# Reshaping an antibody interface, swap by swap

The target is integration host factor-like helix-two turn-helix domain-containing protein: MVLKDLSDEDRAKARAKALEARTRRASIKNEFATGNLTISQILELVPSDEAVGRLRVGELLEALPGVGTVRASTIMHKLGISESRRMRGLGRKQKNALTEYFSTDSKSNSRAR

The starting antibody Fv, numbered sequentially along its heavy (H:) and light (L:) chains, is: VH: EVQLVQSGAEVKKPGASVKVSCKASGYTLTDDYMYWVRQAPGQGLEWIGEIRTDSGTTNFNEKFKSRATLTVDTSTSTAYLELSSLRSEDTAVYYCARGDRFEYWGQGTLVTVSS VL: DIQMTQSPSSLSASVGDRVTITCKASQNIKKYLAWFQQKPGKAPKGLIRSASILESGVPSRFSGSGSGTDFTLTISSLQPEDFATYYCQQKEDDPYTFGQGTKVEIK

Every structure and binding outcome here comes from computational prediction rather than measurement.

## Variant 1

Q: H:Arg52 hydrogen-bonds to the backbone of target Leu90 (target residues carry no prefix), H:Asn59 grazes Arg88, and H:Asp100 hydrogen-bonds to Ser82 and salt-bridges Arg85. What do H:R52G, H:N59D and H:D100Y do together?

A: The calculation strongly disfavors them, and no reliable complex emerges. Losing several polar contacts at once is a plausible cause.

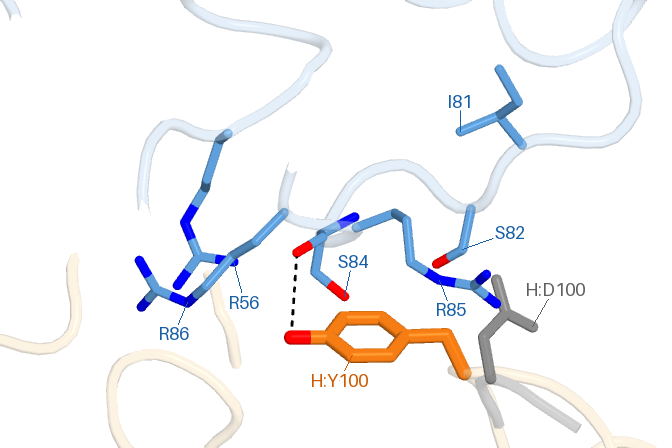
H:D100Y, with the old side chain gray, the new one orange, and target residues including Ser82 and Arg85 blue. In every panel, a dashed line is a polar contact in that particular model; the text counts only contacts that most of the models share.

## Variant 2

Q: H:Asp32 rests against Gly91, H:Tyr35 brushes Arg85, and L:Asp93 salt-bridges Arg54. How do H:D32Y, H:Y35T and L:D93P fare?

A: They underperform badly in silico, leaving the binding mode unresolved. Crowding at Gly91 or a proline-constrained loop could be responsible.

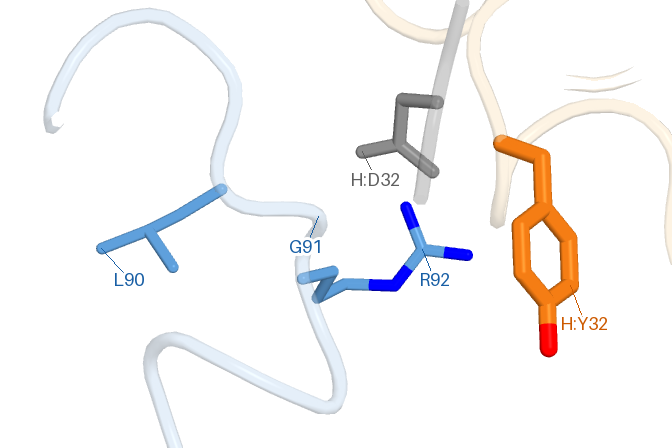
H:D32Y, overlaid on the earlier design's pose, beside target Leu90, Gly91 and Arg92.

## Variant 3

Q: H:Arg52 bonds to Leu90's backbone, L:Lys91 hydrogen-bonds through its own backbone to Arg56, and L:Asp93 pairs with Arg54. What follows from H:R52Y, L:K91L and L:D93G?

A: This variant is predicted to bind more tightly and becomes the running best. The binder repositions, with H:Tyr52 replacing H:Tyr33 against Gly89. L:Leu91's backbone bonds to Arg56 and Arg86, while L:Gly93 only skims Arg54 and Arg86. New salt bridges join H:Asp31 to Lys93 and H:Asp54 to Arg92. Shedding two positive charges may suit this basic surface, though no swap can claim the credit alone.

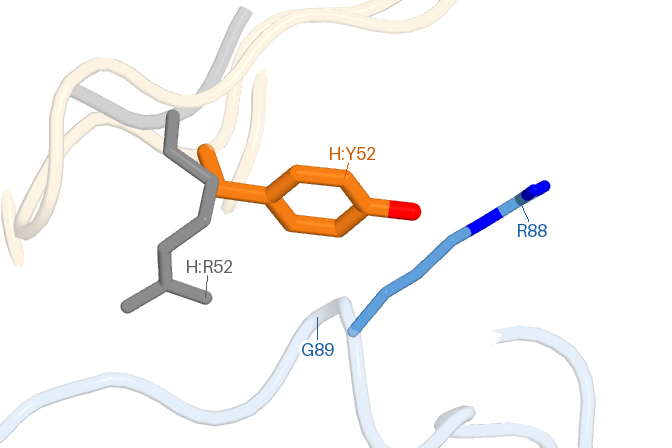
H:R52Y near target Arg88 and Gly89, with the old binder overlaid on the new pose.

## Variant 4

Q: H:Phe102, in CDR-H3, makes no lasting target contact. What does adding a hydroxyl through H:F102Y do?

A: Predicted binding is about the same, so the running best stands. The tyrosine also lacks a lasting contact, which probably explains the result.

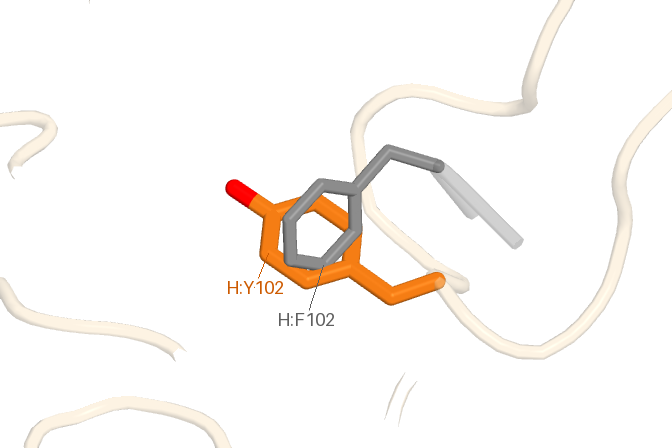
H:F102Y, with no target residue close enough to draw.

## Variant 5

Q: Like H:Phe102, L:Glu55 and L:Pro95 have no stable partner on the target. What if H:F102Y comes with L:E55Q and L:P95T?

A: The trio outperforms in silico and is carried forward. None of the new residues engages the target steadily. Elsewhere, H:Thr30 settles against Arg92 with a backbone-to-backbone hydrogen bond, and H:Tyr33 regains Gly89. Hydrogen bonds from H:Asp54 to Arg92's backbone and L:Tyr32 to Glu59 disappear, as does H:Asp100's packing against Ser82. The benefit looks indirect and, given variant 4, probably involves at least one light-chain swap.

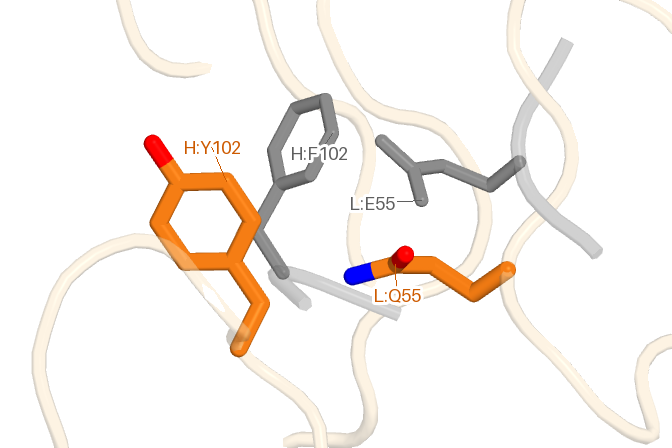
H:F102Y and L:E55Q, with no target residue within drawing range.

## Variant 6

Q: In CDR-L3, L:Leu91 holds Arg56 and Arg86 through its backbone. How does L:L91Q compare?

A: It is favored by the calculation and becomes the running best. Glutamine keeps both backbone bonds, while H:Glu50 loses a salt bridge to Arg88. These contacts do not explain the gain.

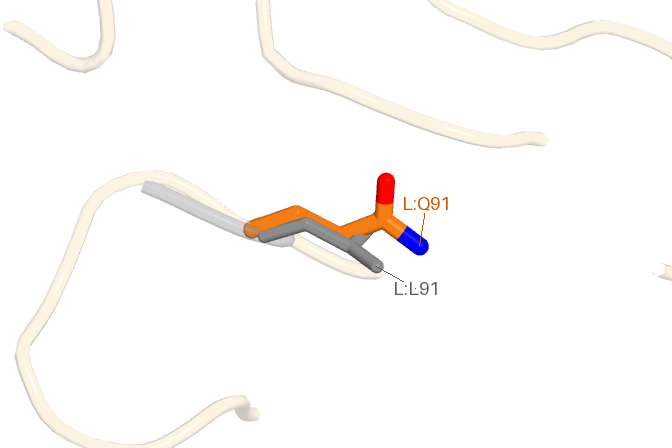
L:L91Q, with no target residue near enough to show.

## Variant 7

Q: H:Tyr52, in CDR-H2, lies against Arg88 and Gly89 and hydrogen-bonds to Arg88. What does H:Y52D bring?

A: A large predicted loss. Aspartate salt-bridges Lys95, and H:Tyr33 and L:Asp94 gain hydrogen bonds with Arg88. However, H:Tyr33 leaves Arg85, and H:Asp31 loses its bond to Lys93's backbone. The ring's packing appears to be worth more here than another charge pair.

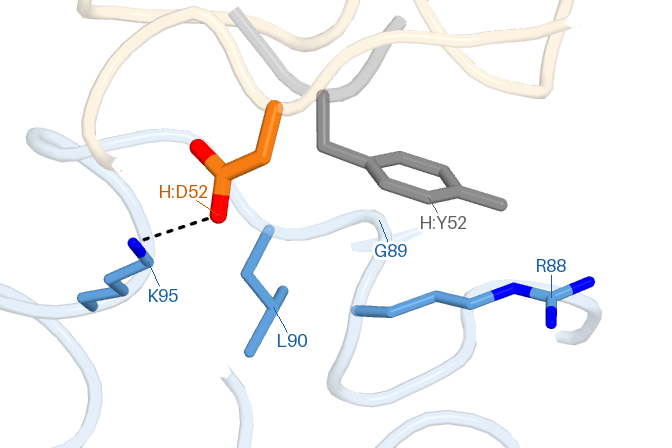
H:Y52D among target Arg88, Gly89, Leu90 and Lys95.

## Variant 8

Q: H:Glu50 now only grazes Arg88, framework residue L:Arg49 salt-bridges Glu83, and L:Asp94 salt-bridges Arg54. Where do H:E50F, L:R49D and L:D94G lead?

A: By the model, this variant is far less likely to bind, and it has no dependable placement. Removing two salt bridges and putting an acid near Glu83 probably spoils the charge match.

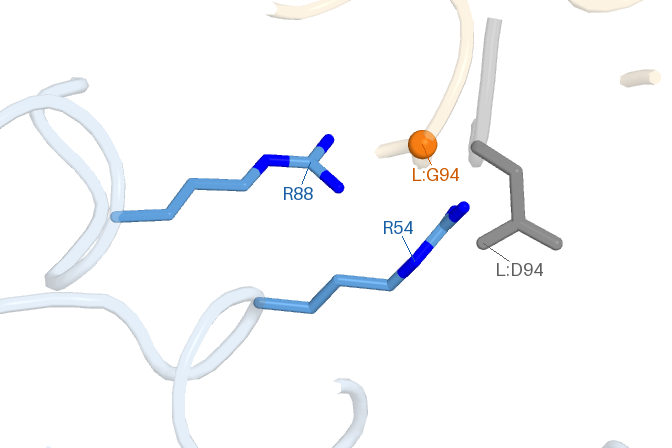
L:D94G beside target Arg54 and Arg88.

## Variant 9

Q: H:Asp31 bonds to Lys93's backbone, L:Lys30 salt-bridges Glu59, and L:Asp94 pairs with Arg54. What about H:D31E, L:K30Y and L:D94Q?

A: Binding is predicted to be much weaker, with no trustworthy structure to inspect. Two charge pairs each lose a partner, and the longer acid may fit poorly, but these effects cannot be separated.

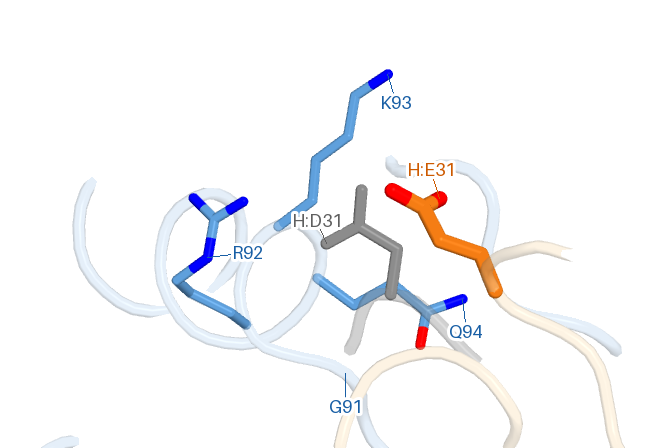
H:D31E alongside target Gly91, Arg92, Lys93 and Gln94.

## Variant 10

Q: From CDR-H3, H:Asp100 engages both Ser82 and Arg85. What does H:D100Y do by itself?

A: It greatly underperforms the running best in silico and yields no convincing complex. A bulky, neutral ring presumably cannot replace a compact carboxylate that accepts a hydrogen bond and balances arginine's charge.

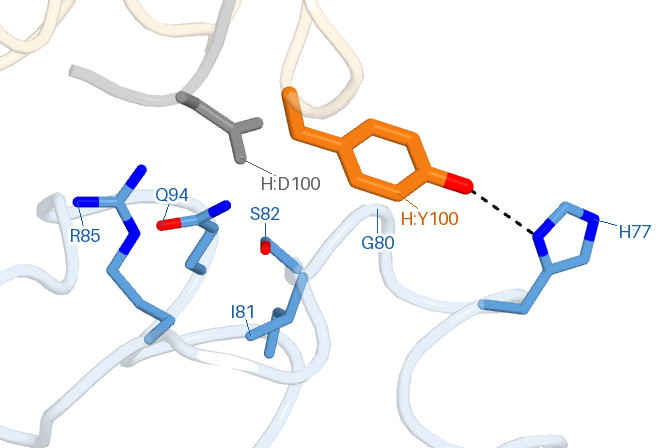
H:D100Y with target residues including Ile81, Ser82 and Arg85.

## Variant 11

Q: H:Tyr33, in CDR-H1, leans on Arg85 and Gly89. How does an acid fare there, through H:Y33E?

A: The calculation disfavors it heavily. In a shifted complex, glutamate bonds to Ser82 and salt-bridges Arg85, H:Asp100 gains Ser84, and L:Tyr32 regains Glu59. Meanwhile, H:Thr30 and H:Asp31 lose their bonds to the backbone of Arg92 and Lys93. The ring may help keep this loop seated.

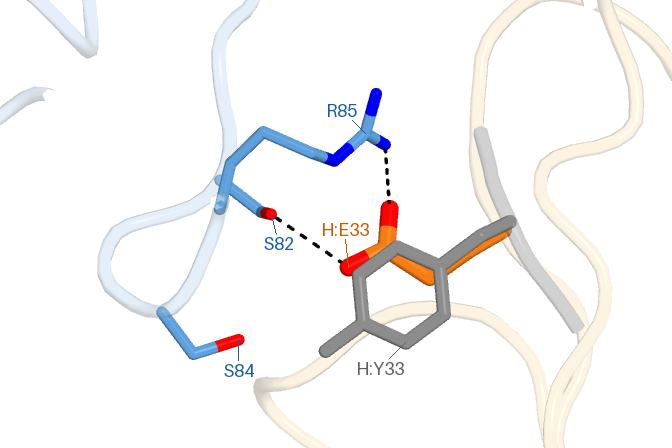
H:Y33E near target Ser82, Ser84 and Arg85, with the old binder superimposed on the new pose.

## Variant 12

Q: H:D100G removes the side chain that meets Ser82 and Arg85. What is the effect?

A: The predicted loss is large. Glycine scarcely reaches either partner. H:Arg101 gains contact with Gly80, but L:Ser50 releases Glu83 and H:Asp31's bond to Lys93 breaks. Since glycine and tyrosine both fare poorly, the missing carboxylate probably matters beyond any crowding.

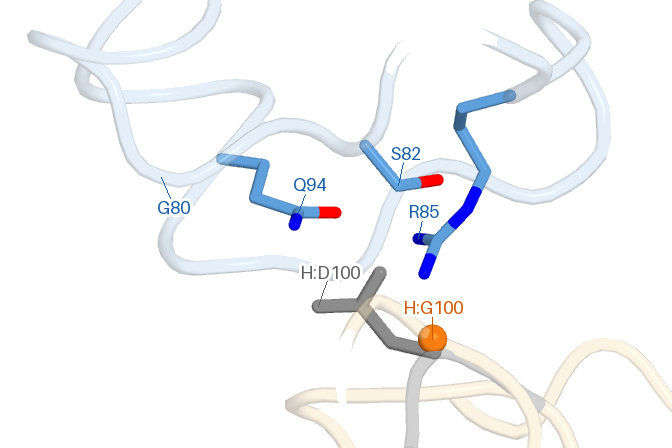
H:D100G amid target Gly80, Ser82, Arg85 and Gln94.

## Variant 13

Q: H:Tyr33 contacts Arg85 and Gly89, H:Asp100 holds Ser82 and Arg85, and L:Tyr32 rests against Arg56 and Ser84. What comes of H:Y33S, H:D100E and L:Y32R?

A: The model finds binding far less likely and settles on no clear arrangement. Losing two rings and introducing positive charge near Arg56 could both contribute.

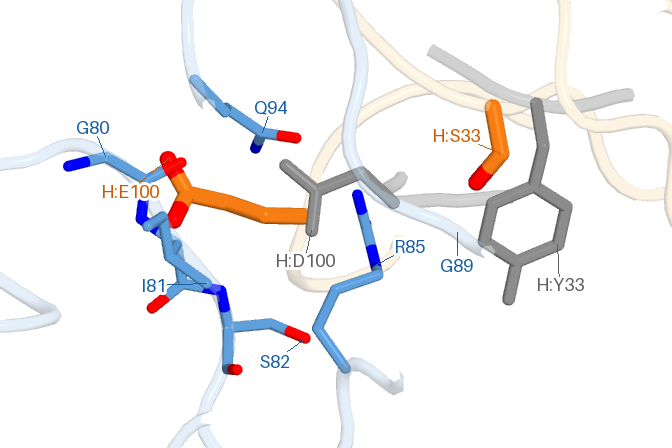
H:D100E and H:Y33S with target residues including Ser82, Arg85 and Gly89.

## Variant 14

Q: H:D100E alone lengthens the acid facing Ser82 and Arg85 by one methylene. How does it compare?

A: It is predicted to bind much more weakly. Glutamate keeps both partners and adds bonds to Ser84 and Arg85's backbone, while L:Tyr32 regains Glu59. Yet H:Thr30 and H:Asp31 lose their bonds to Arg92 and Lys93. The extra reach may displace CDR-H1, outweighing the richer local contacts.

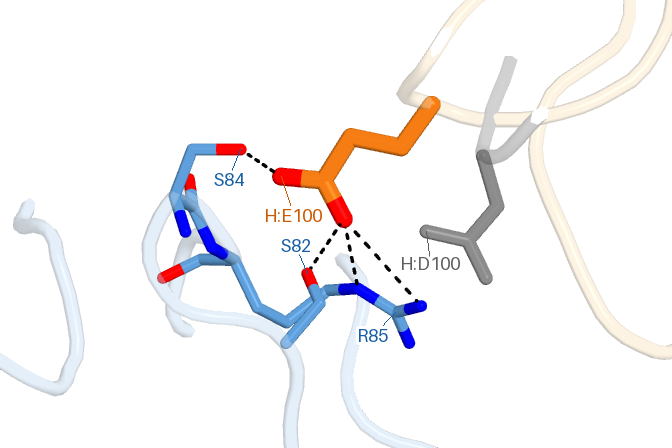
H:D100E beside target Ser82, Ser84 and Arg85, with the old binder overlaid on the new pose.

## Variant 15

Q: H:Tyr52 sits against Arg88 and Gly89, L:Ser50 hydrogen-bonds to Glu83, and L:Glu92 salt-bridges Arg56 and Arg86. What happens with H:Y52Q, L:S50Y and L:E92W?

A: They underperform by a wide margin in silico. H:Gln52 touches Leu90 instead, L:Tyr50 meets Glu83 without a hydrogen bond, and L:Trp92 bonds to both arginines through its backbone but forms no salt bridges. H:Asp54 gains a bond to Arg92's backbone, while H:Thr30 and H:Asp31 lose their hydrogen bonds. The new packing probably cannot repay the lost polar contacts.

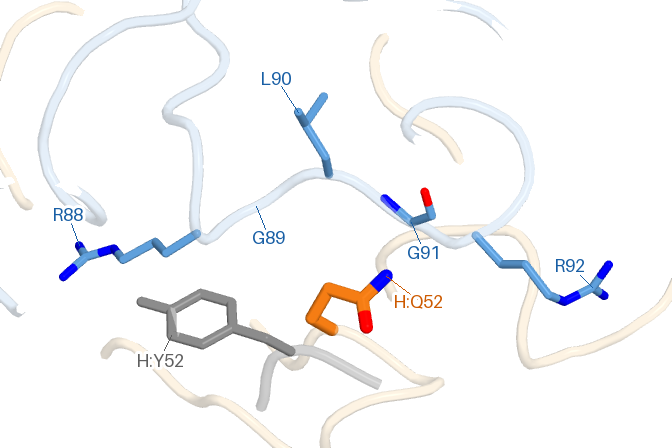
H:Y52Q near target residues including Arg88, Gly89 and Leu90.

## What the target wants

Variant 6 is the overall best, with a confidently modelled interface and much tighter predicted binding than the start. It carries H:R52Y, H:F102Y, L:E55Q, L:K91Q, L:D93G and L:P95T.

Its sequence is: VH: EVQLVQSGAEVKKPGASVKVSCKASGYTLTDDYMYWVRQAPGQGLEWIGEIYTDSGTTNFNEKFKSRATLTVDTSTSTAYLELSSLRSEDTAVYYCARGDRYEYWGQGTLVTVSS VL: DIQMTQSPSSLSASVGDRVTITCKASQNIKKYLAWFQQKPGKAPKGLIRSASILQSGVPSRFSGSGSGTDFTLTISSLQPEDFATYYCQQQEGDTYTFGQGTKVEIK

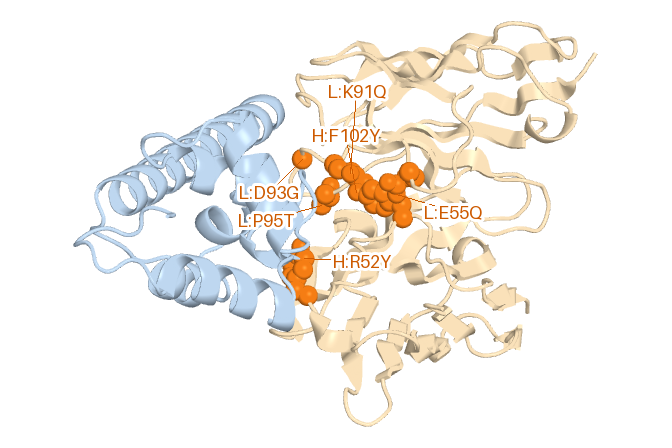
The final complex, with the target pale blue, the binder pale orange, and side chains that differ from the start as orange spheres.

The predictions favor precisely placed acids and aromatic packing against this arginine-rich surface. Single swaps give the clearest evidence: keep the short acid H:Asp100 at Ser82 and Arg85, keep the rings of H:Tyr33 and H:Tyr52 along Arg85, Arg88 and Gly89, and prefer L:Gln91 to leucine. The bonds from H:Thr30 and H:Asp31 to the target backbone also seem worth protecting, since their loss repeatedly accompanies weaker predicted binding.

Combined swaps support the light-chain contacts more tentatively. Acidic L:Glu92 and L:Asp94 face Arg54, Arg56 and Arg86, basic L:Lys30 and L:Arg49 meet Glu59 and Glu83, and L:Tyr32 supplies packing.

The calculations argue against replacing H:Asp100, even with glutamate, trading the heavy-chain contact tyrosines for acids, or removing several charge pairs together. A new salt bridge appears to be of little use if the rest of the interface loosens around it.